The target is a SnoaL-like domain-containing protein from the fungal group Massarineae, and the sequence used here may represent a single domain of it. Its binding site is mostly helical and draws on two parts of the chain, a loop and helix about a third of the way along and a helical stretch near the C-terminus. The binder is a 93-residue miniprotein.

Target sequence: MEKKESARLRTARAWIDVFTTLDPSPLHAILSPTYQQTYGPNTLASIGIGPYDKAGFIAYVSNLSNRMTSFIVTVDEIIDSESSNAVCAWTNTDARFRKEVTDGETWEYRGQSLLMFWFDGEGRIERCMEVVDSKKTLDELLPLFAKAKVNWEGVGE

Starting binder sequence: GKSLLEQIMELAKELLAEDDDEEEAEEALDEFKDQLRSDDRDLAILYFQLDNKIDQLEARGGDKDAIEAVFEEAAEKIAEYIKAYIKARKRKQ

The binder's third helix supplies most of the starting interface. It runs from Arg41, beside target Asp139, past a nonpolar patch of target Ile49, Leu142 and Phe145, to Arg60, beside target Asp53. All structures and effects described here are computed rather than measured, with each effect judged by scoring one predicted interface against another. Mutations are always in the binder, and each mutant is made from and compared with the parent sequence, meaning the best design up to that point.

The first mutant combines Arg41 to Tyr with Asn52 to Leu and is far inferior by the score. In the parent, Arg41 lies against target Leu138 and forms a salt bridge with target Asp139, while Asn52 hydrogen bonds to target Tyr52. Tyrosine lacks the charge for the former interaction and leucine the polar group for the latter. The mutant cannot be placed reliably on the target, so these losses are inferred from chemistry, and either could be responsible.

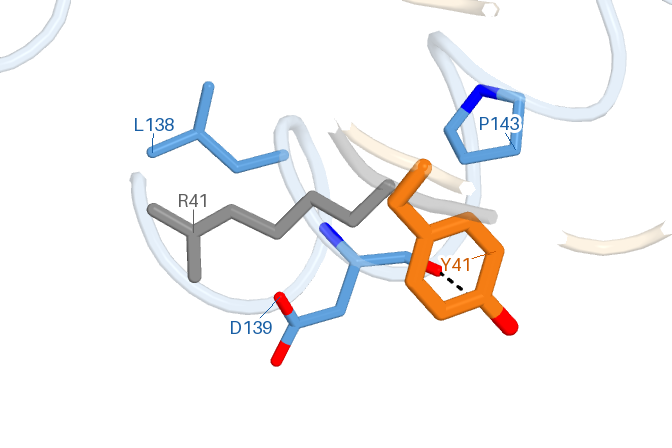
Arg41 to Tyr near target Leu138, Asp139 and Pro143, with the old side chain in gray, the new one in orange and target residues in blue. Each close-up shows one of several predicted models, with close polar atoms joined by dashes; only those that persist from model to model count as bonds in the text.

Arg37 to Trp, in the second helix, leaves the score essentially unchanged. The indole keeps the arginine's contact with target Val150 and also reaches target Lys147, but binder Asp39 loses its salt bridge to that lysine. The added packing and the lost ion pair may cancel, and the parent is retained.

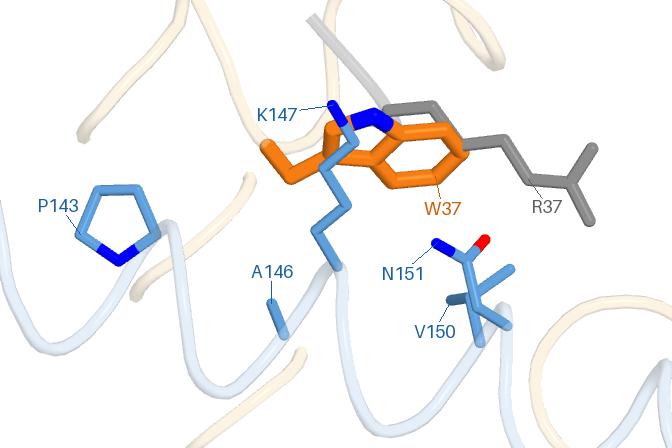
Arg37 to Trp beside target Lys147, Val150 and Asn151.

Together, Arg41 to Lys and Asp55 to Asn are predicted to stabilize the complex. Lys41 preserves the salt bridge to target Asp139, though it no longer touches target Leu138. Where Asp55 hydrogen bonded to target Asn63, Asn55 rests against target Ala59 and Asn63 and bonds to the Ala59 backbone. Binder Asp51 now makes a hydrogen bond to target Asn63. Unlike a carboxylate, an amide can donate to a backbone carbonyl, which may explain the rearrangement, although this mutant cannot separate the two mutations. Both enter the parent sequence.

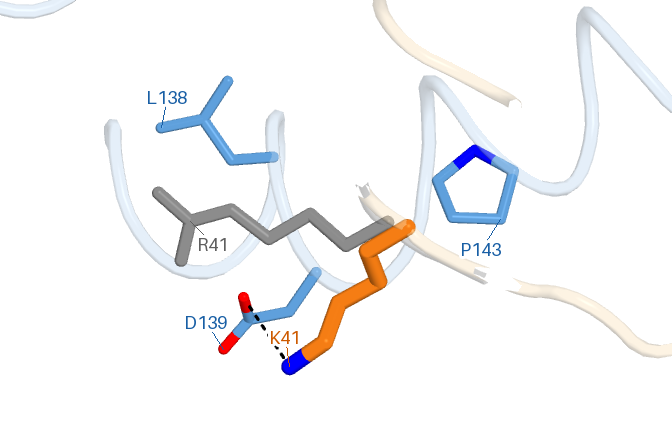
Arg41 to Lys beside target Leu138, Asp139 and Pro143.

Phe48 to Trp, in the middle of the third helix, brings a predicted gain. The phenylalanine sits on the nonpolar patch of target Ile49, Leu142 and Phe145, and tryptophan keeps these contacts while extending to target Gly48. Glycine leaves room for a large neighbor, and the broader ring probably covers the patch more completely. Trp48 is carried forward.

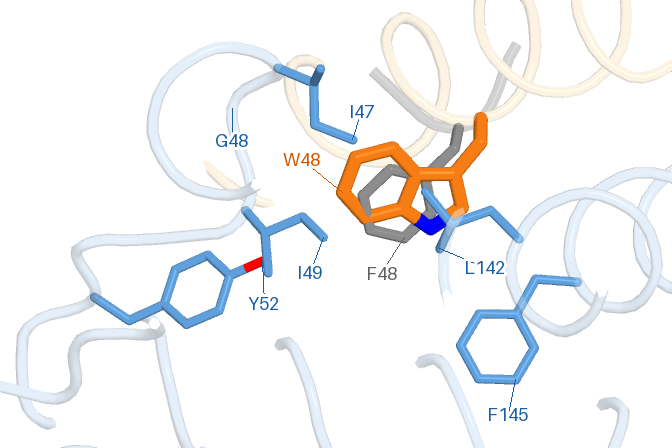
Phe48 to Trp among target Gly48, Ile49, Leu142 and Phe145.

Pairing Ile45 to Arg with Asn55 to Ser is computed to be strongly unfavorable. Ile45 lies against target Leu138, whereas the arginine meets target Ile47, bringing a charge to a nonpolar surface without forming a salt bridge. The short serine gives up the interactions with target Ala59 and only grazes target Asn63. Either change could account for the result, which a new hydrogen bond from binder Arg37 to target Asn151 does not offset. The parent stands.

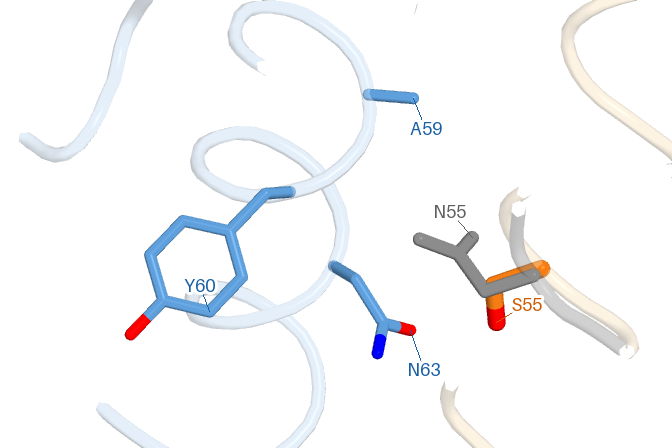
Asn55 to Ser near target Ala59, Tyr60 and Asn63.

Trp48 to Met with Asp51 to His gives a large predicted loss. No dependable binding mode emerges, so only the parent's contacts can guide interpretation. Methionine would replace the broad ring on the nonpolar patch with a slender, flexible chain. Histidine would remove the negative charge through which Asp51 pairs with target Arg67 and Lys149. Both are plausible costs, and neither mutation is kept.

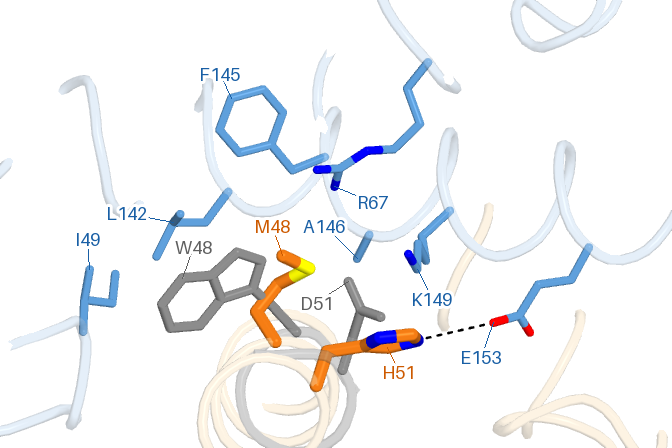
Trp48 to Met and Asp51 to His, with target Ile49, Arg67, Leu142, Phe145 and Lys149.

The mutant carrying Ala44 to Ile and Tyr47 to Leu is predicted to destabilize the complex severely. In the parent, Ala44 touches target Pro143, and Tyr47 lies across target Ala146, Lys149 and Val150 while hydrogen bonding to target Glu153. A β-branched isoleucine might crowd the proline, and leucine cannot reproduce a flat aromatic face. With the mutant's placement uncertain, these remain conjectures, and the parent is unchanged.

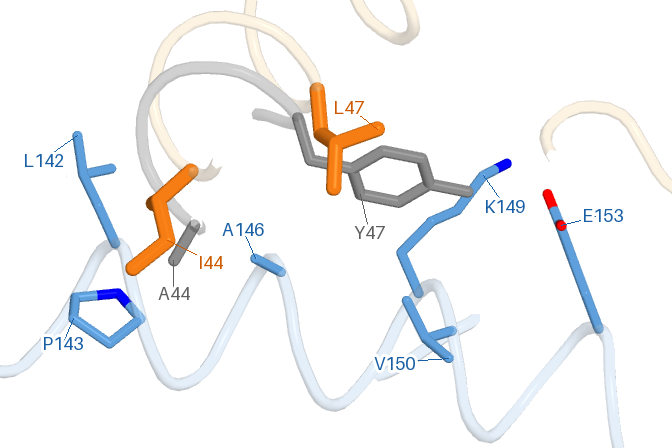
Ala44 to Ile and Tyr47 to Leu near target Pro143, Ala146, Lys149, Val150 and Glu153.

Leu4 to His and Trp48 to Tyr jointly prove far inferior by the score, and the prediction does not settle on a trustworthy complex. Leu4, in the first helix, hydrogen bonds to target Glu153 through its backbone, which histidine could in principle do as well. Tyrosine resembles the phenylalanine tolerated earlier at position 48, but its hydroxyl may be unwelcome on the nonpolar patch. An effect of His4 on the binder's own fold cannot be excluded, and both mutations are discarded.

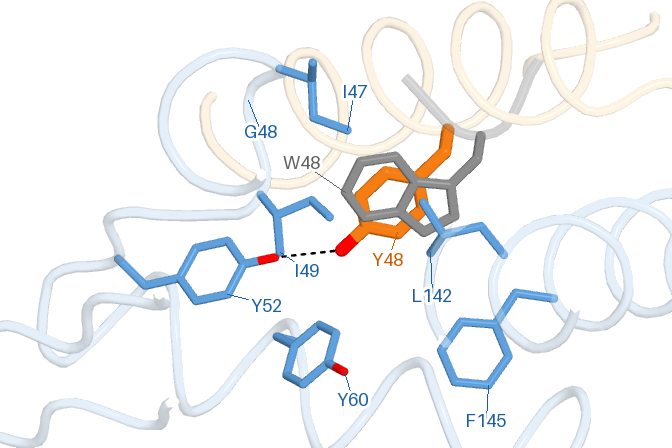
Trp48 to Tyr among target Gly48, Ile49, Leu142 and Phe145.

Glu6 to Trp with Arg60 to Pro is computed to be unfavorable. Removing Glu6 ends a close approach of like charges with target Glu157, but removing Arg60 forfeits a salt bridge to target Asp53, and neither new residue holds a consistent contact. Proline may also distort the third helix. Other contacts shift, with binder Leu5 replacing Ser3 and Leu4 at target Glu153, and binder Lys33 taking over target Val150 as Arg37 moves to target Lys147. The parent is retained.

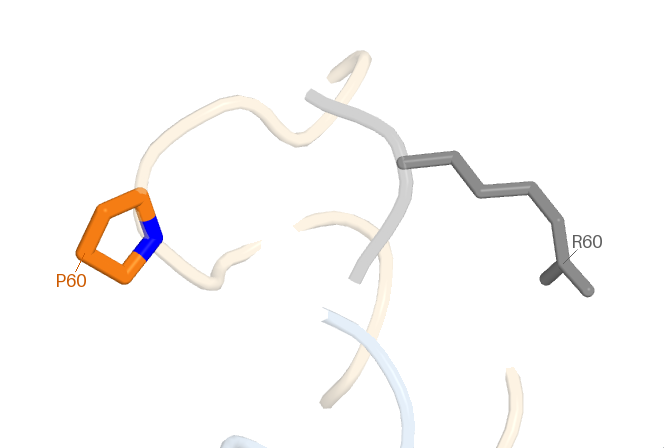
Arg60 to Pro, with the old binder laid onto the new pose and no target residue close enough to be drawn.

A large predicted loss follows from Gln56 to Met alone. The glutamine lies against target Tyr52 and Gly56 and hydrogen bonds to the Gly56 backbone. Methionine keeps the packing and extends it to target Tyr60, and binder Arg37 gains a bond to target Asn151, but the backbone hydrogen bond disappears. That bond appears to matter more than the added nonpolar contact, so Gln56 stays.

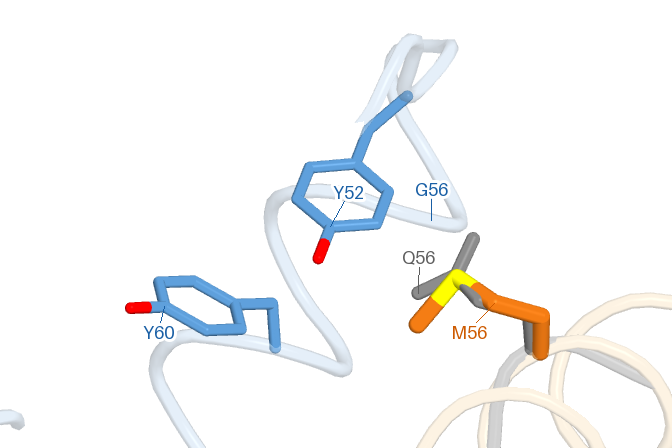
Gln56 to Met beside target Tyr52, Gly56 and Tyr60.

Asn55 to Asp, which restores the starting residue, is predicted to destabilize the complex. The aspartate again bonds to target Asn63, while the interactions with target Ala59 and the bond from binder Asp51 to target Asn63 are lost. Because only one position changes, this mutant shows that the amide is preferred in its own right, probably because it serves the target backbone and leaves Asn63 available. The parent keeps Asn55.

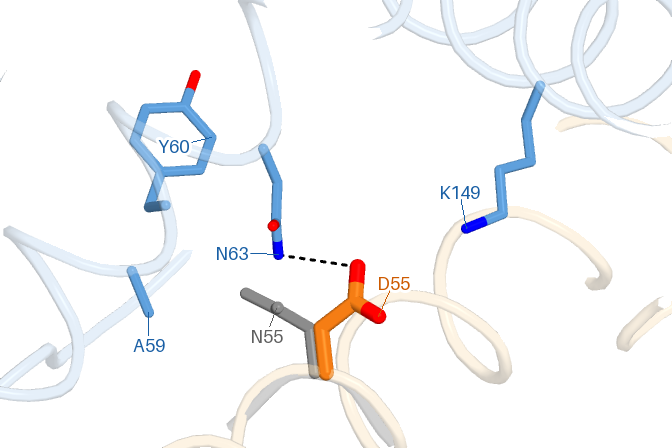
Asn55 to Asp near target Ala59, Tyr60 and Asn63.

Introducing Ala59 to Tyr and Arg60 to Tyr is computed to be highly unfavorable. Binder Ala59 makes only glancing contact with target Ala55 and Ala59, and binder Arg60 pairs with target Asp53. The adjacent rings would add considerable bulk and remove that ion pair. The mutant has no credible docked arrangement in which to distinguish these effects, and it is set aside.

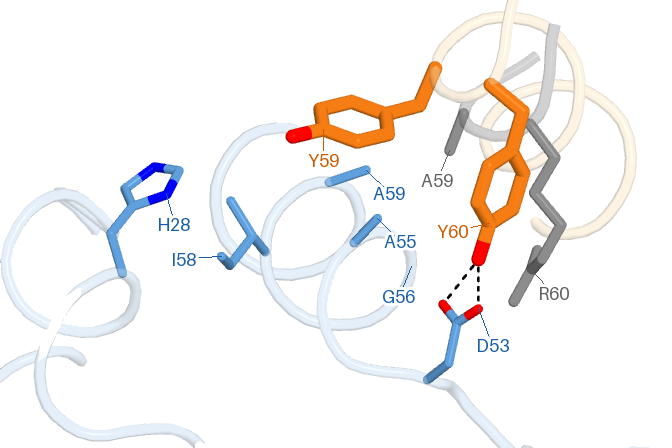
Ala59 to Tyr and Arg60 to Tyr near target Asp53, Ala55, Gly56 and Ala59.

The combination of Ala44 to Gln and Tyr47 to Phe is superior by the score. Gln44 keeps the contact with target Pro143 and adds target Ala146. Phe47 retains the packing on target Ala146, Lys149 and Val150, while giving up the hydrogen bond to target Glu153, so that bond is evidently dispensable in this setting. Comparison with the isoleucine and leucine pair suggests that an unbranched chain at 44, a ring at 47, or both suit this helical surface. The two mutations join the parent sequence.

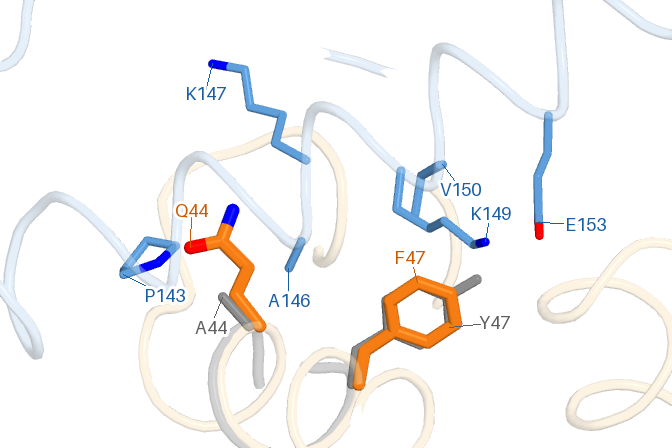
Ala44 to Gln and Tyr47 to Phe against target Pro143, Ala146, Lys149 and Val150.

Ser38 to Arg with Asn55 to His yields a predicted loss. In the binder loop, arginine is as marginal to target Lys147 as serine was, though it brings a like charge nearby. His55 reproduces the asparagine's contacts with target Ala59 and Asn63, yet binder Asp51 loses its bond to target Asn63 and binder Leu4 leaves target Lys149. The ring may disturb its neighbors, but Arg38 could equally contribute, and neither is adopted.

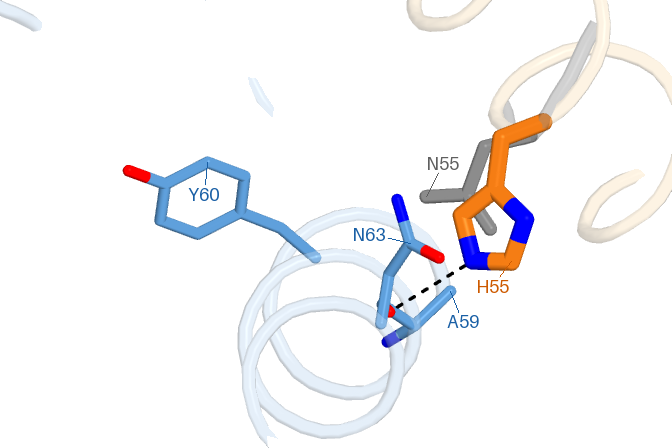
Asn55 to His beside target Ala59, Tyr60 and Asn63.

With Leu4 to Gly and Asn52 to Gln, the predicted loss is large and the binder's position becomes indeterminate. In the current parent, Leu4 rests on target Lys149, and Asn52 hydrogen bonds to target Tyr52 and the backbone of target Gly48. Glycine would remove the packing and may loosen the first helix, while glutamine's extra methylene could carry the amide past its partners. The parent is kept.

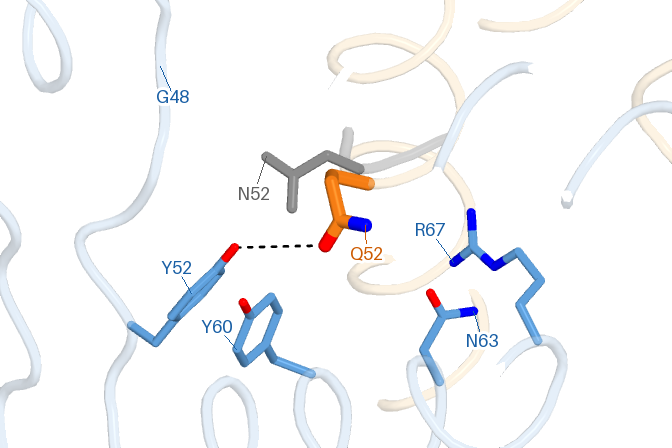
Asn52 to Gln among target Gly48, Tyr52, Tyr60 and Asn63.

Ser3 to Lys combined with Arg37 to Tyr is inferior by the score. Near the binder's N-terminus, Lys3 keeps the serine's contact with target Glu153, bonds to its backbone and adds a salt bridge to target Glu157. Tyr37 stays on target Val150, and binder Gln44 loses touch with target Ala146. These largely promising contacts do not readily explain the outcome, and the parent stands.

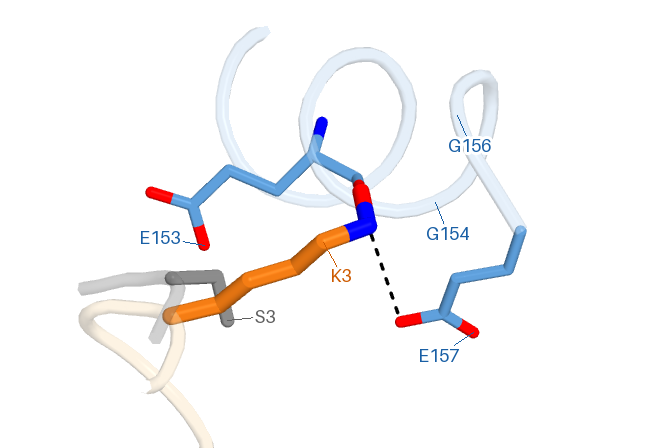
Ser3 to Lys near target Glu153 and Glu157.

The best design overall carries Arg41 to Lys, Ala44 to Gln, Tyr47 to Phe, Phe48 to Trp and Asp55 to Asn. It is far superior to the starting design by the score, and its interface is predicted with confidence.

Final binder sequence: GKSLLEQIMELAKELLAEDDDEEEAEEALDEFKDQLRSDDKDLQILFWQLDNKINQLEARGGDKDAIEAVFEEAAEKIAEYIKAYIKARKRKQ

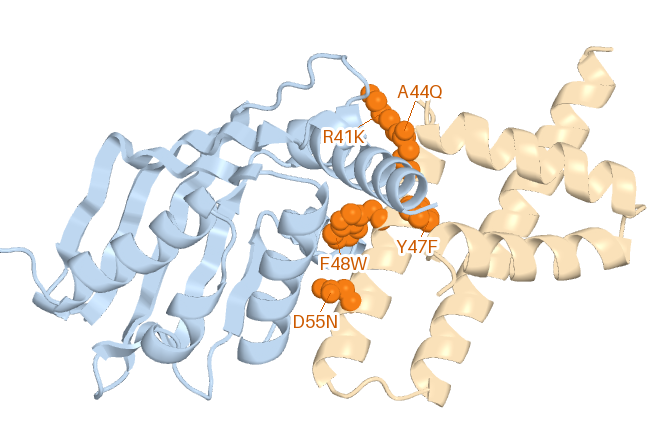
The whole final complex, with the target in pale blue, the binder in pale orange and the side chains that differ from the start as orange spheres.

The predictions favor a binder whose third helix carries the interface with aromatic packing and precisely placed amides. The clearest preferences, each supported by a single mutation, are Trp48 over phenylalanine on the target's Ile49, Leu142 and Phe145 patch, Asn55 over aspartate at target Ala59, and Gln56 over methionine at the target Gly56 backbone. Paired mutations support Gln44 and Phe47 along the target helix from Pro143 to Val150. They also argue for keeping nonpolar Ile45 at target Leu138, acidic Asp51 at target Arg67 and Lys149, and the short amide of Asn52 at target Gly48 and Tyr52. Lysine is accommodated at position 41, although its salt bridge to target Asp139 is absent from the final model.

The predictions disfavor exchanging the binder's hydrogen-bonding amides for nonpolar side chains. With less certainty, since the changes came in pairs, they also disfavor methionine or tyrosine at 48, loss of the ring at 47, replacement of Leu4, and proline or bulky rings at the far end of the third helix. Extra contacts at the periphery, around binder positions 3 and 37, bring no predicted gain in the mutants examined.